User: What is the target, and where does the binder sit on it?

Target sequence: MSRKVRKAAVTALAAVTMTVAVPAGSAWAVGEVPCNNNEFARVTVHATNMSSYNMCFANAGSIRIYDSNGHRVWVTEIWAGNNRVQWFGDGRWQPASPIGKWTTFTWPNHPSGVRLEEFRIL

Starting binder sequence: LEEFLRRFREITDEYDRFVYVVEYVIKRLRRRLRRLANAGASDEEFLEFYLEFADDVEELSKNLGLDADEINELLDMIDPEFLKFIASRR

A model of the two together, with the target as the first chain:
Amino acid sequence: MSRKVRKAAVTALAAVTMTVAVPAGSAWAVGEVPCNNNEFARVTVHATNMSSYNMCFANAGSIRIYDSNGHRVWVTEIWAGNNRVQWFGDGRWQPASPIGKWTTFTWPNHPSGVRLEEFRIL
Amino acid sequence: LEEFLRRFREITDEYDRFVYVVEYVIKRLRRRLRRLANAGASDEEFLEFYLEFADDVEELSKNLGLDADEINELLDMIDPEFLKFIASRR
Repeated sequence: MSRKVRKAAVTALAAVTMTVAVPAGSAWAVGEVPCNNNEFARVTVHATNMSSYNMCFANAGSIRIYDSNGHRVWVTEIWAGNNRVQWFGDGRWQPASPIGKWTTFTWPNHPSGVRLEEFRIL
Repeated sequence: LEEFLRRFREITDEYDRFVYVVEYVIKRLRRRLRRLANAGASDEEFLEFYLEFADDVEELSKNLGLDADEINELLDMIDPEFLKFIASRR
């Protein structure tokens, strides 16, 4: 199967998923919000094809995080804000003892970042 | 190249290894596109080259141990580079 056919199939699957997924979250479900308030949880993405950027989140729940091309992100820092948070990577939700409110969490052994797939506000 | 592989094996950080592959592939793509342009290649010859180049990138990536998600990510990065080059010629 040619790369173009596979790429087209992946793009179509993503588009169909978006079409079917009418706002999955209610107005109160976890969602991405503007990074204009330190109370919001914040994830710092170390992009491979652009400058690093922040994504901010509010409300309880779990949400998948993607870059603009639909791929896993590299994350260098999590700011919990007024939240207790976890992240999904390496096949598990971590840390087991959630990142506490007003805490900056980093990975000293991975200064360029780790692959983060999902983010959870408890 | 053997030099690329030797340097790749020396990088331990996962992010840095992936970025090194991306940079190598994009550099080679740009170089080969310039050669085709200088040779007066037709639009069909550019497309034919690119399809073959993308297959070579997938094969290289598998040999480097990249998983399917990483390979797709890399391919999604080189497509815009090709399209940008083609657009700049018009």

Advisor: The target is a Streptomyces killer toxin-like beta/gamma crystallin domain-containing protein from Actinomycetes, or possibly one domain of it. Helix 2 of the 90-residue minibinder lies against target H46, T48, W74 and S112. Helices 3 and 4 face a largely basic surface that includes target R6, K7, H71, R72 and R115. None of these binders has been made or assayed, so structures and outcomes alike are computed.

User: Is predicted binding preserved, improved, or reduced following D79E in the binder?

Advisor: Preserved. In helix 4, D79 rests against target K7 and forms a salt bridge with it, while the longer glutamate finds no lasting partner. That bridge therefore seems dispensable. The starting design remains the running best.

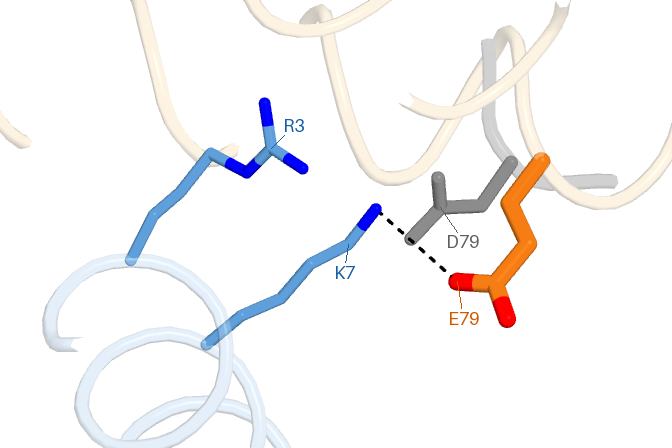
D79E beside target R3 and K7, with the old side chain gray, the new one orange and target residues blue. The close-ups each come from a single predicted structure, whose polar contacts are dashed; the discussion ignores those that don't recur across predictions.

User: Up, down, or flat: modelled binding after E70D with N72D?

Advisor: Up, and this mutant becomes the running best. In helix 4, E70 only grazes target R72 and R115, whereas the shorter D70 forms salt bridges with both. Binder position 72 gives up its hydrogen bond to target R6. A better-placed carboxylate at 70 is a plausible cause, though the replacements come as a pair.

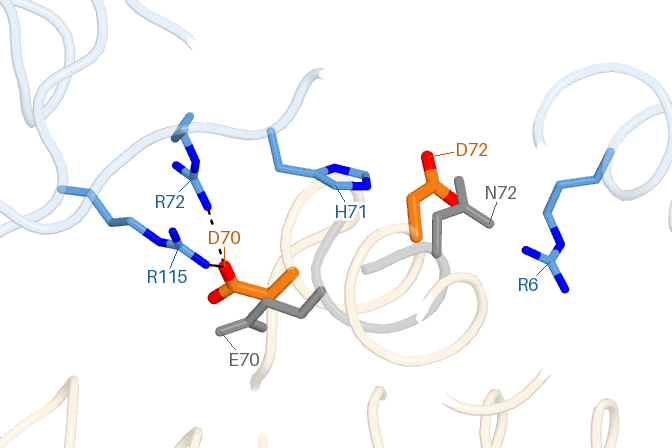
N72D and E70D with target R6, H71, R72 and R115.

User: Verdict on D79E with P80D?

Advisor: Predicted to be beneficial, so both carry forward. E79 leans on target K7 without the salt bridge that D79 makes. Its helix 4 neighbour at 80 has no stable hold on the target as either proline or aspartate. These contacts do not explain the gain.

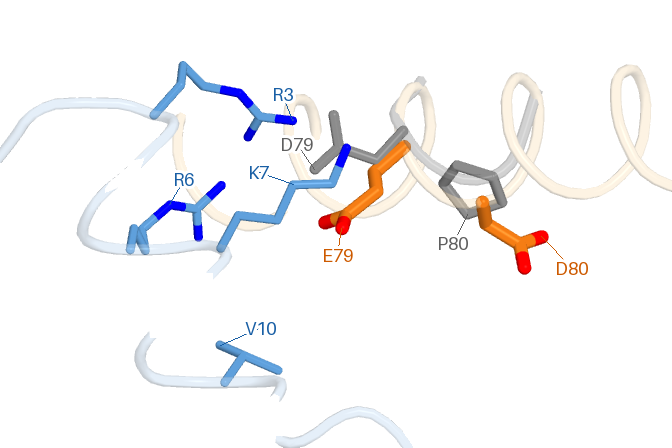
D79E and P80D with target R3, R6, K7 and V10.

User: State whether A54W with D69Q is favourable or unfavourable for binding.

Advisor: Neither; it looks neutral in the prediction, and the running best stands. In helix 3, W54 lies against target R3, which alanine hardly reaches. In helix 4, Q69 stays against target R72 but lacks the aspartate's salt bridge. The binder also shifts on the target.

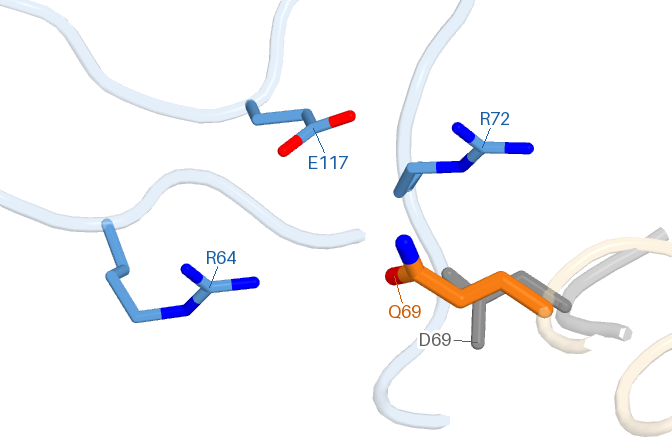
D69Q with target R64, R72 and E117.

User: Do Y15F and A54I preserve, improve, or reduce binding?

Advisor: They reduce predicted binding, and neither is kept. In helix 2, Y15 nestles against target H46, T48, W74 and S112, hydrogen bonding to H46 and the A47 backbone. Phenylalanine keeps the packing but has no hydroxyl for those bonds, which may be the cost. However, I54 also loses a faint contact with target R3, and the binder moves.

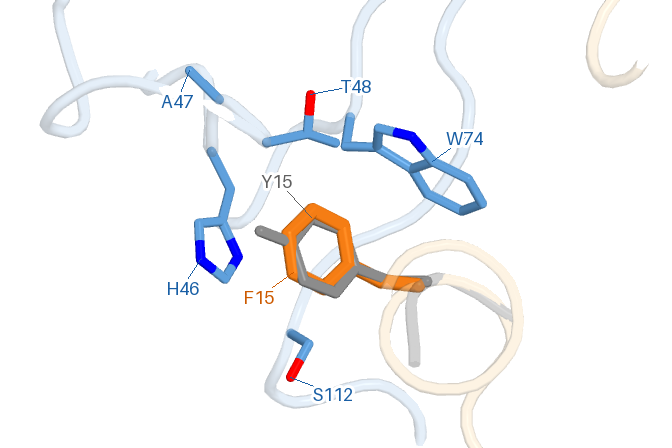
Y15F with target H46, A47, T48, W74 and S112.

User: Up, down, or flat: computed binding after D69Q alone?

Advisor: Up, making this the running best. Glutamine keeps the packing against target R72 while dropping the salt bridge. With binder D67 and D70 nearby, another negative charge may be surplus. The earlier neutral pair suggests that A54W offsets this benefit.

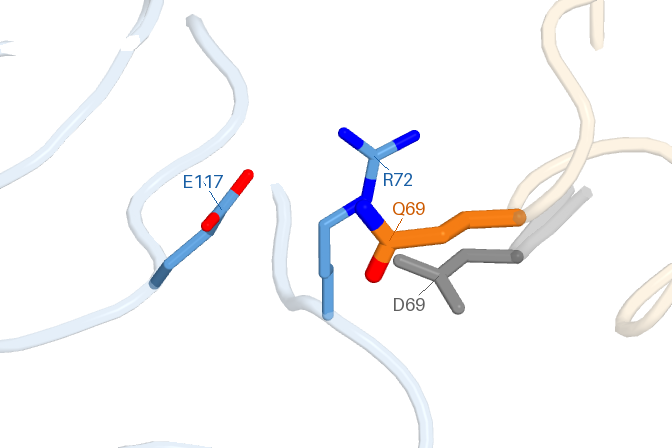
D69Q with target R72 and E117.

User: What is the verdict on D16K with A87E?

Advisor: Detrimental in the model, so both are dropped. In helix 2, D16 hydrogen bonds to target S112, which lysine merely brushes. Position 87 in helix 4 has no regular partner either way. The binder shifts, separating its V19 from target T48 and breaking the salt bridge between its D55 and target R3.

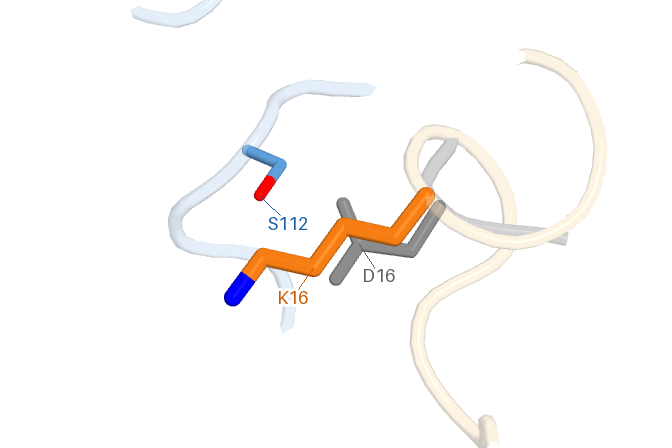
D16K with target S112.

User: Is N38R with Q69W favourable or unfavourable?

Advisor: Unfavourable for predicted binding, and the running best is unchanged. W69 lies against target R72 as glutamine does, and position 38 in helix 2 engages the target in neither form. Elsewhere, binder D16 loses its hydrogen bond to target S112. That may contribute, but neither replacement can be singled out.

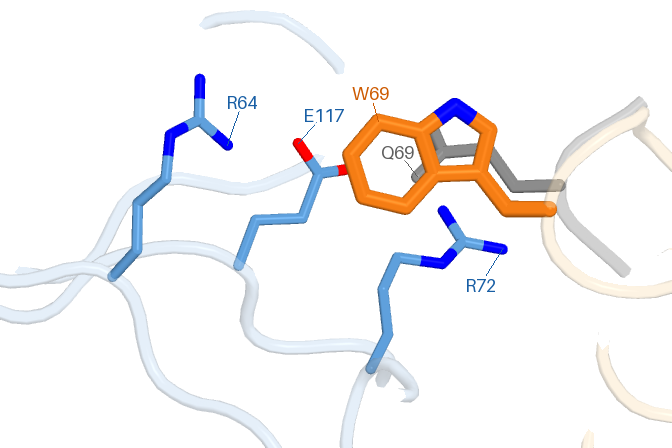
Q69W with target R64, R72 and E117.

User: Is binding preserved, improved, or reduced following Y15W with E73Q?

Advisor: Greatly reduced, by prediction, and the mutant is set aside. It cannot be placed reliably on the target, so its contacts are unknown. Tryptophan may fit poorly where Y15 meets target H46 and W74, while glutamine cannot reproduce the salt bridge from E73 in helix 4 to target R115. Either or both could matter.

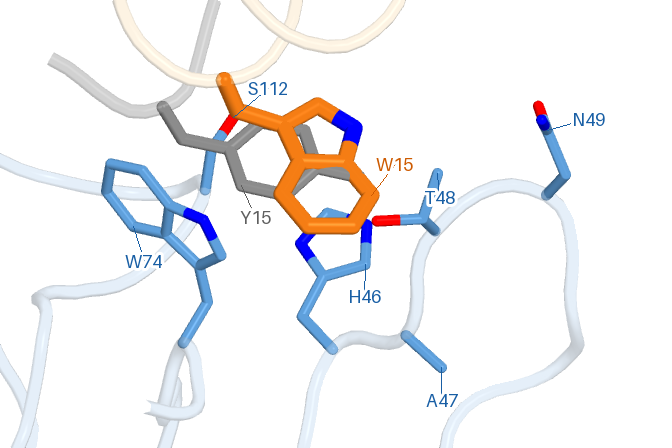
Y15W with target H46, A47, T48, N49, W74 and S112.

User: Up, down, or flat: expected binding after E23D with D70E?

Advisor: Sharply down, so neither stays. Position 23 in helix 2 has no persistent contact before or after. At 70, the salt bridges to target R72 and R115 fade to glancing contacts, although binder Q69 gains a hydrogen bond to R72. Since the charge is unchanged, the extra methylene probably misplaces the carboxylate.

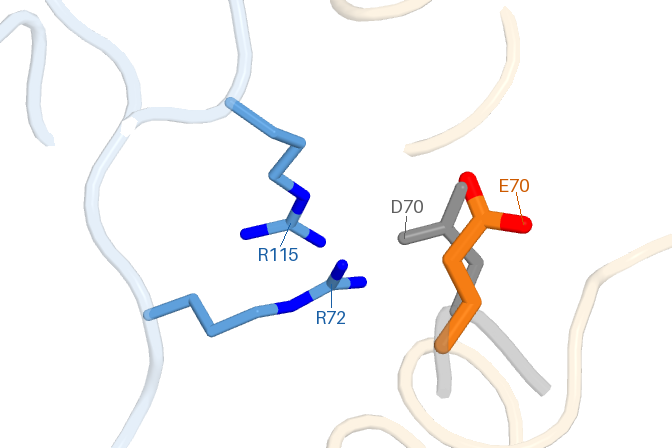
D70E with target R72 and R115.

User: Verdict on F18E?

Advisor: Predicted to be highly detrimental, and it is not kept. F18 in helix 2 sits against target T48 and W74, whereas the mutant has no trustworthy bound arrangement. Glutamate presumably removes useful aromatic packing and puts a charge where shedding water is costly.

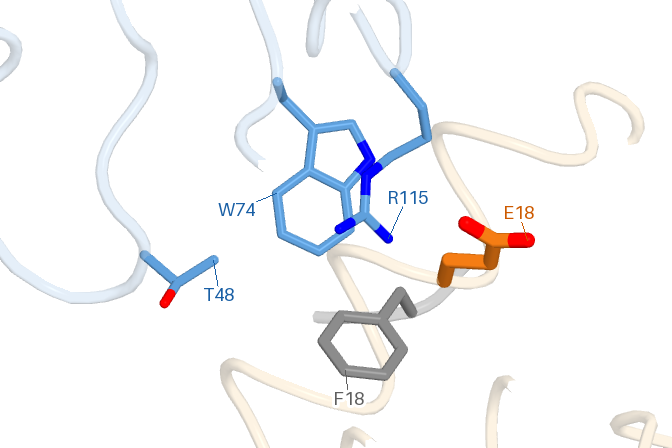
F18E with target T48, W74 and R115.

User: State whether Y15R is favourable or unfavourable for binding.

Advisor: Strongly unfavourable in the model, so tyrosine stays. Arginine still touches target H46, W74 and S112 and hydrogen bonds to the A47 and T48 backbone, but loses the bond to H46 and the packing against T48. New links from binder E73 to target T48 and binder E79 to target K7 do not compensate. A long, charged side chain may suit this patch poorly.

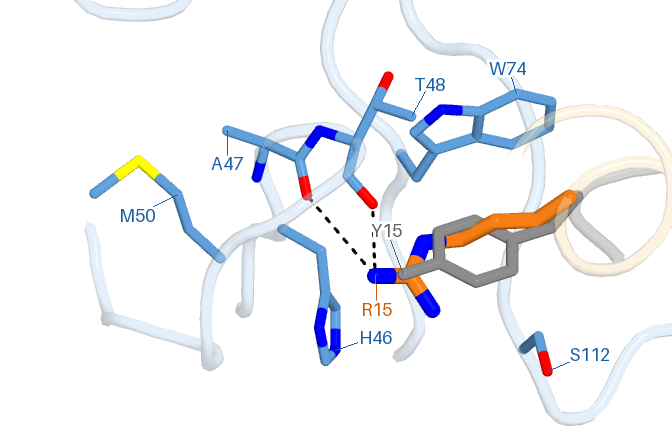
Y15R with target H46, A47, T48, M50, W74 and S112.

User: Is modelled binding preserved, improved, or reduced following E14L with L51K?

Advisor: Reduced, and the running best holds. Position 14 in helix 2 meets target W74 either way. In helix 3, L51 rests on target R3 but lysine does not, perhaps through charge repulsion. As the binder shifts, its D55 also parts from R3 and its L75 from target R6.

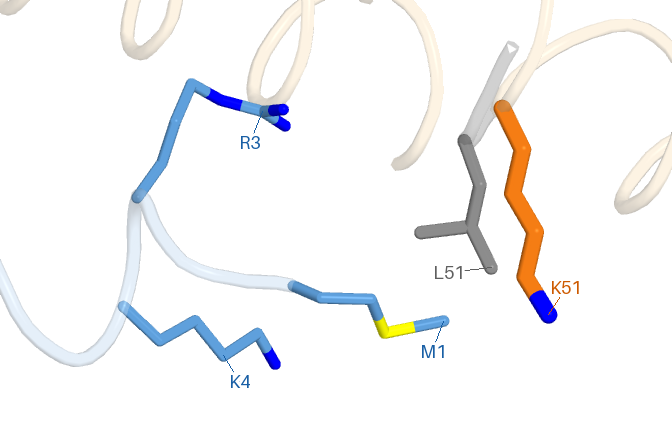
L51K with target M1, R3 and K4.

User: Up, down, or flat after Q69D with D72E?

Advisor: Predicted binding is down, so neither carries forward. D69 regains its salt bridge with target R72, and E72 forms one with target R6, where D72 only skims target H71. Meanwhile, binder D55 and L75 lose their holds on target R3 and R6, respectively. Added salt bridges can apparently come at the expense of other contacts.

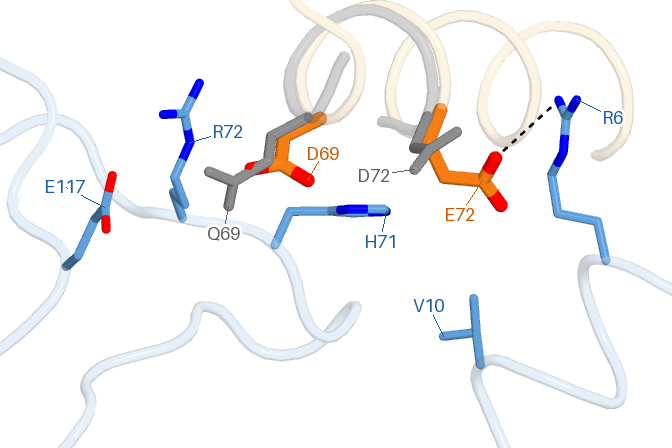
Q69D and D72E with target R6, V10, H71, R72 and E117.

User: Verdict on D16K with Q69W?

Advisor: Beneficial in the prediction, giving a new running best. W69 keeps the packing against target R72, while K16 gives up the bond to target S112. The binder resettles: its D13, Y15 and E73 gain hydrogen bonds to target H110, the N49 backbone and T48, respectively, and Y15 loses those to H46 and A47. Each replacement appears earlier in a poorer mutant, so its effect seems to depend on its partner.

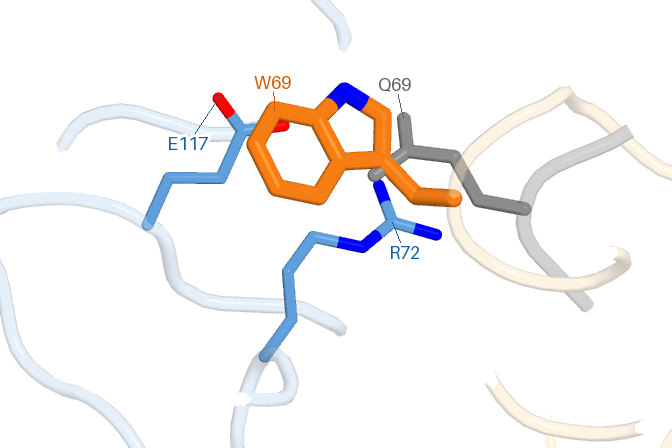
Q69W with target R72 and E117.

User: Is E73T with E79M favourable or unfavourable?

Advisor: Very unfavourable for computed binding, and both are discarded. Despite lying near the like-charged target D67, E73 hydrogen bonds to T48, rests on H71 and forms a salt bridge with R115. Threonine only grazes target H71 and R72. In the shifted complex, M79 gains packing against target M1, R6 and V10, but this seems too little to replace the glutamate's network at 73.

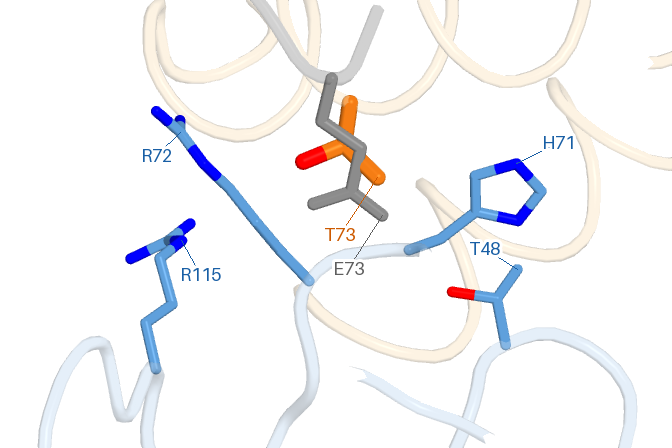
E73T with target T48, H71, R72 and R115.

User: Do D70E and E79K preserve, improve, or reduce binding?

Advisor: They are expected to reduce it, so the running best remains. E70 again forfeits the salt bridges to target R72 and R115, and position 79 has no lasting partner with either charge. The binder moves, bringing its M77 onto target T48. The result fits a preference for aspartate at 70 without isolating it.

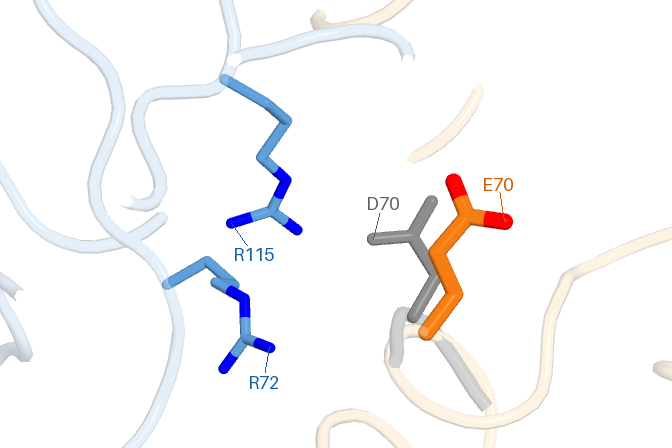
D70E with target R72 and R115.

User: Up, down, or flat: predicted binding after Y15S with E79D?

Advisor: Up, and both are kept. Serine retains contact with target W74 and S112 but releases H46, T48 and N49. D79 forms a salt bridge with target R3, where E79 has no partner. The binder shifts, and its D13 trades a hydrogen bond to target H110 for packing there and a bond to the S112 backbone, while the binder's T12 backbone bonds to H110. A small residue at 15 may let this loop settle, though either replacement could drive the gain.

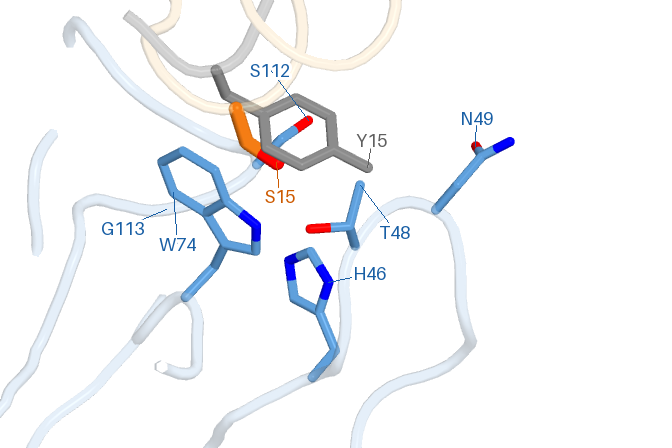
Y15S with target H46, T48, N49, W74, S112 and G113.

User: Which design is best overall?

Advisor: That latest mutant, which differs from the start by Y15S, D16K, D69W, E70D, N72D and P80D. It is predicted to bind far better than the starting design, with a confidently modelled interface.

Final binder sequence: LEEFLRRFREITDESKRFVYVVEYVIKRLRRRLRRLANAGASDEEFLEFYLEFADDVEELSKNLGLDAWDIDELLDMIDDEFLKFIASRR

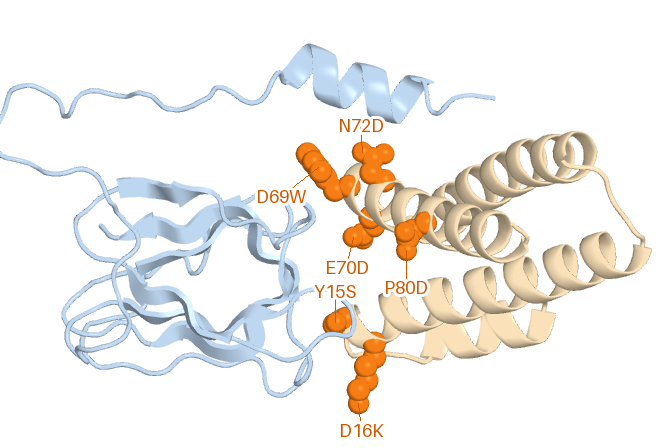
The whole final complex, with the target pale blue, the binder pale orange and side chains that differ from the start as orange spheres.

User: What does this target want from a binder?

Advisor: The predictions favour well-placed acids along helix 4: a short aspartate at 70 for target R72 and R115, and a glutamate at 73 reaching T48, H71 and R115. Binder D67, D76 and D79 pair with target R72, R6 and R3, respectively, though 79 also accepts glutamate. At 69, they favour an uncharged side chain against R72, either glutamine or, alongside K16, tryptophan.

On helix 2, they favour aromatic F18 against target T48 and W74, with binder residues 12 to 14 meeting the target loop from H110 to S112. Position 15 suits tyrosine or, in the shifted arrangement with D79, serine.

The clearest things to avoid are glutamate at 18 and arginine at 15. Paired replacements also argue against phenylalanine or tryptophan at 15, lysine at 51, a longer acid at 70 and loss of the acid at 73. Even on this basic surface, an extra salt bridge does not guarantee better predicted binding.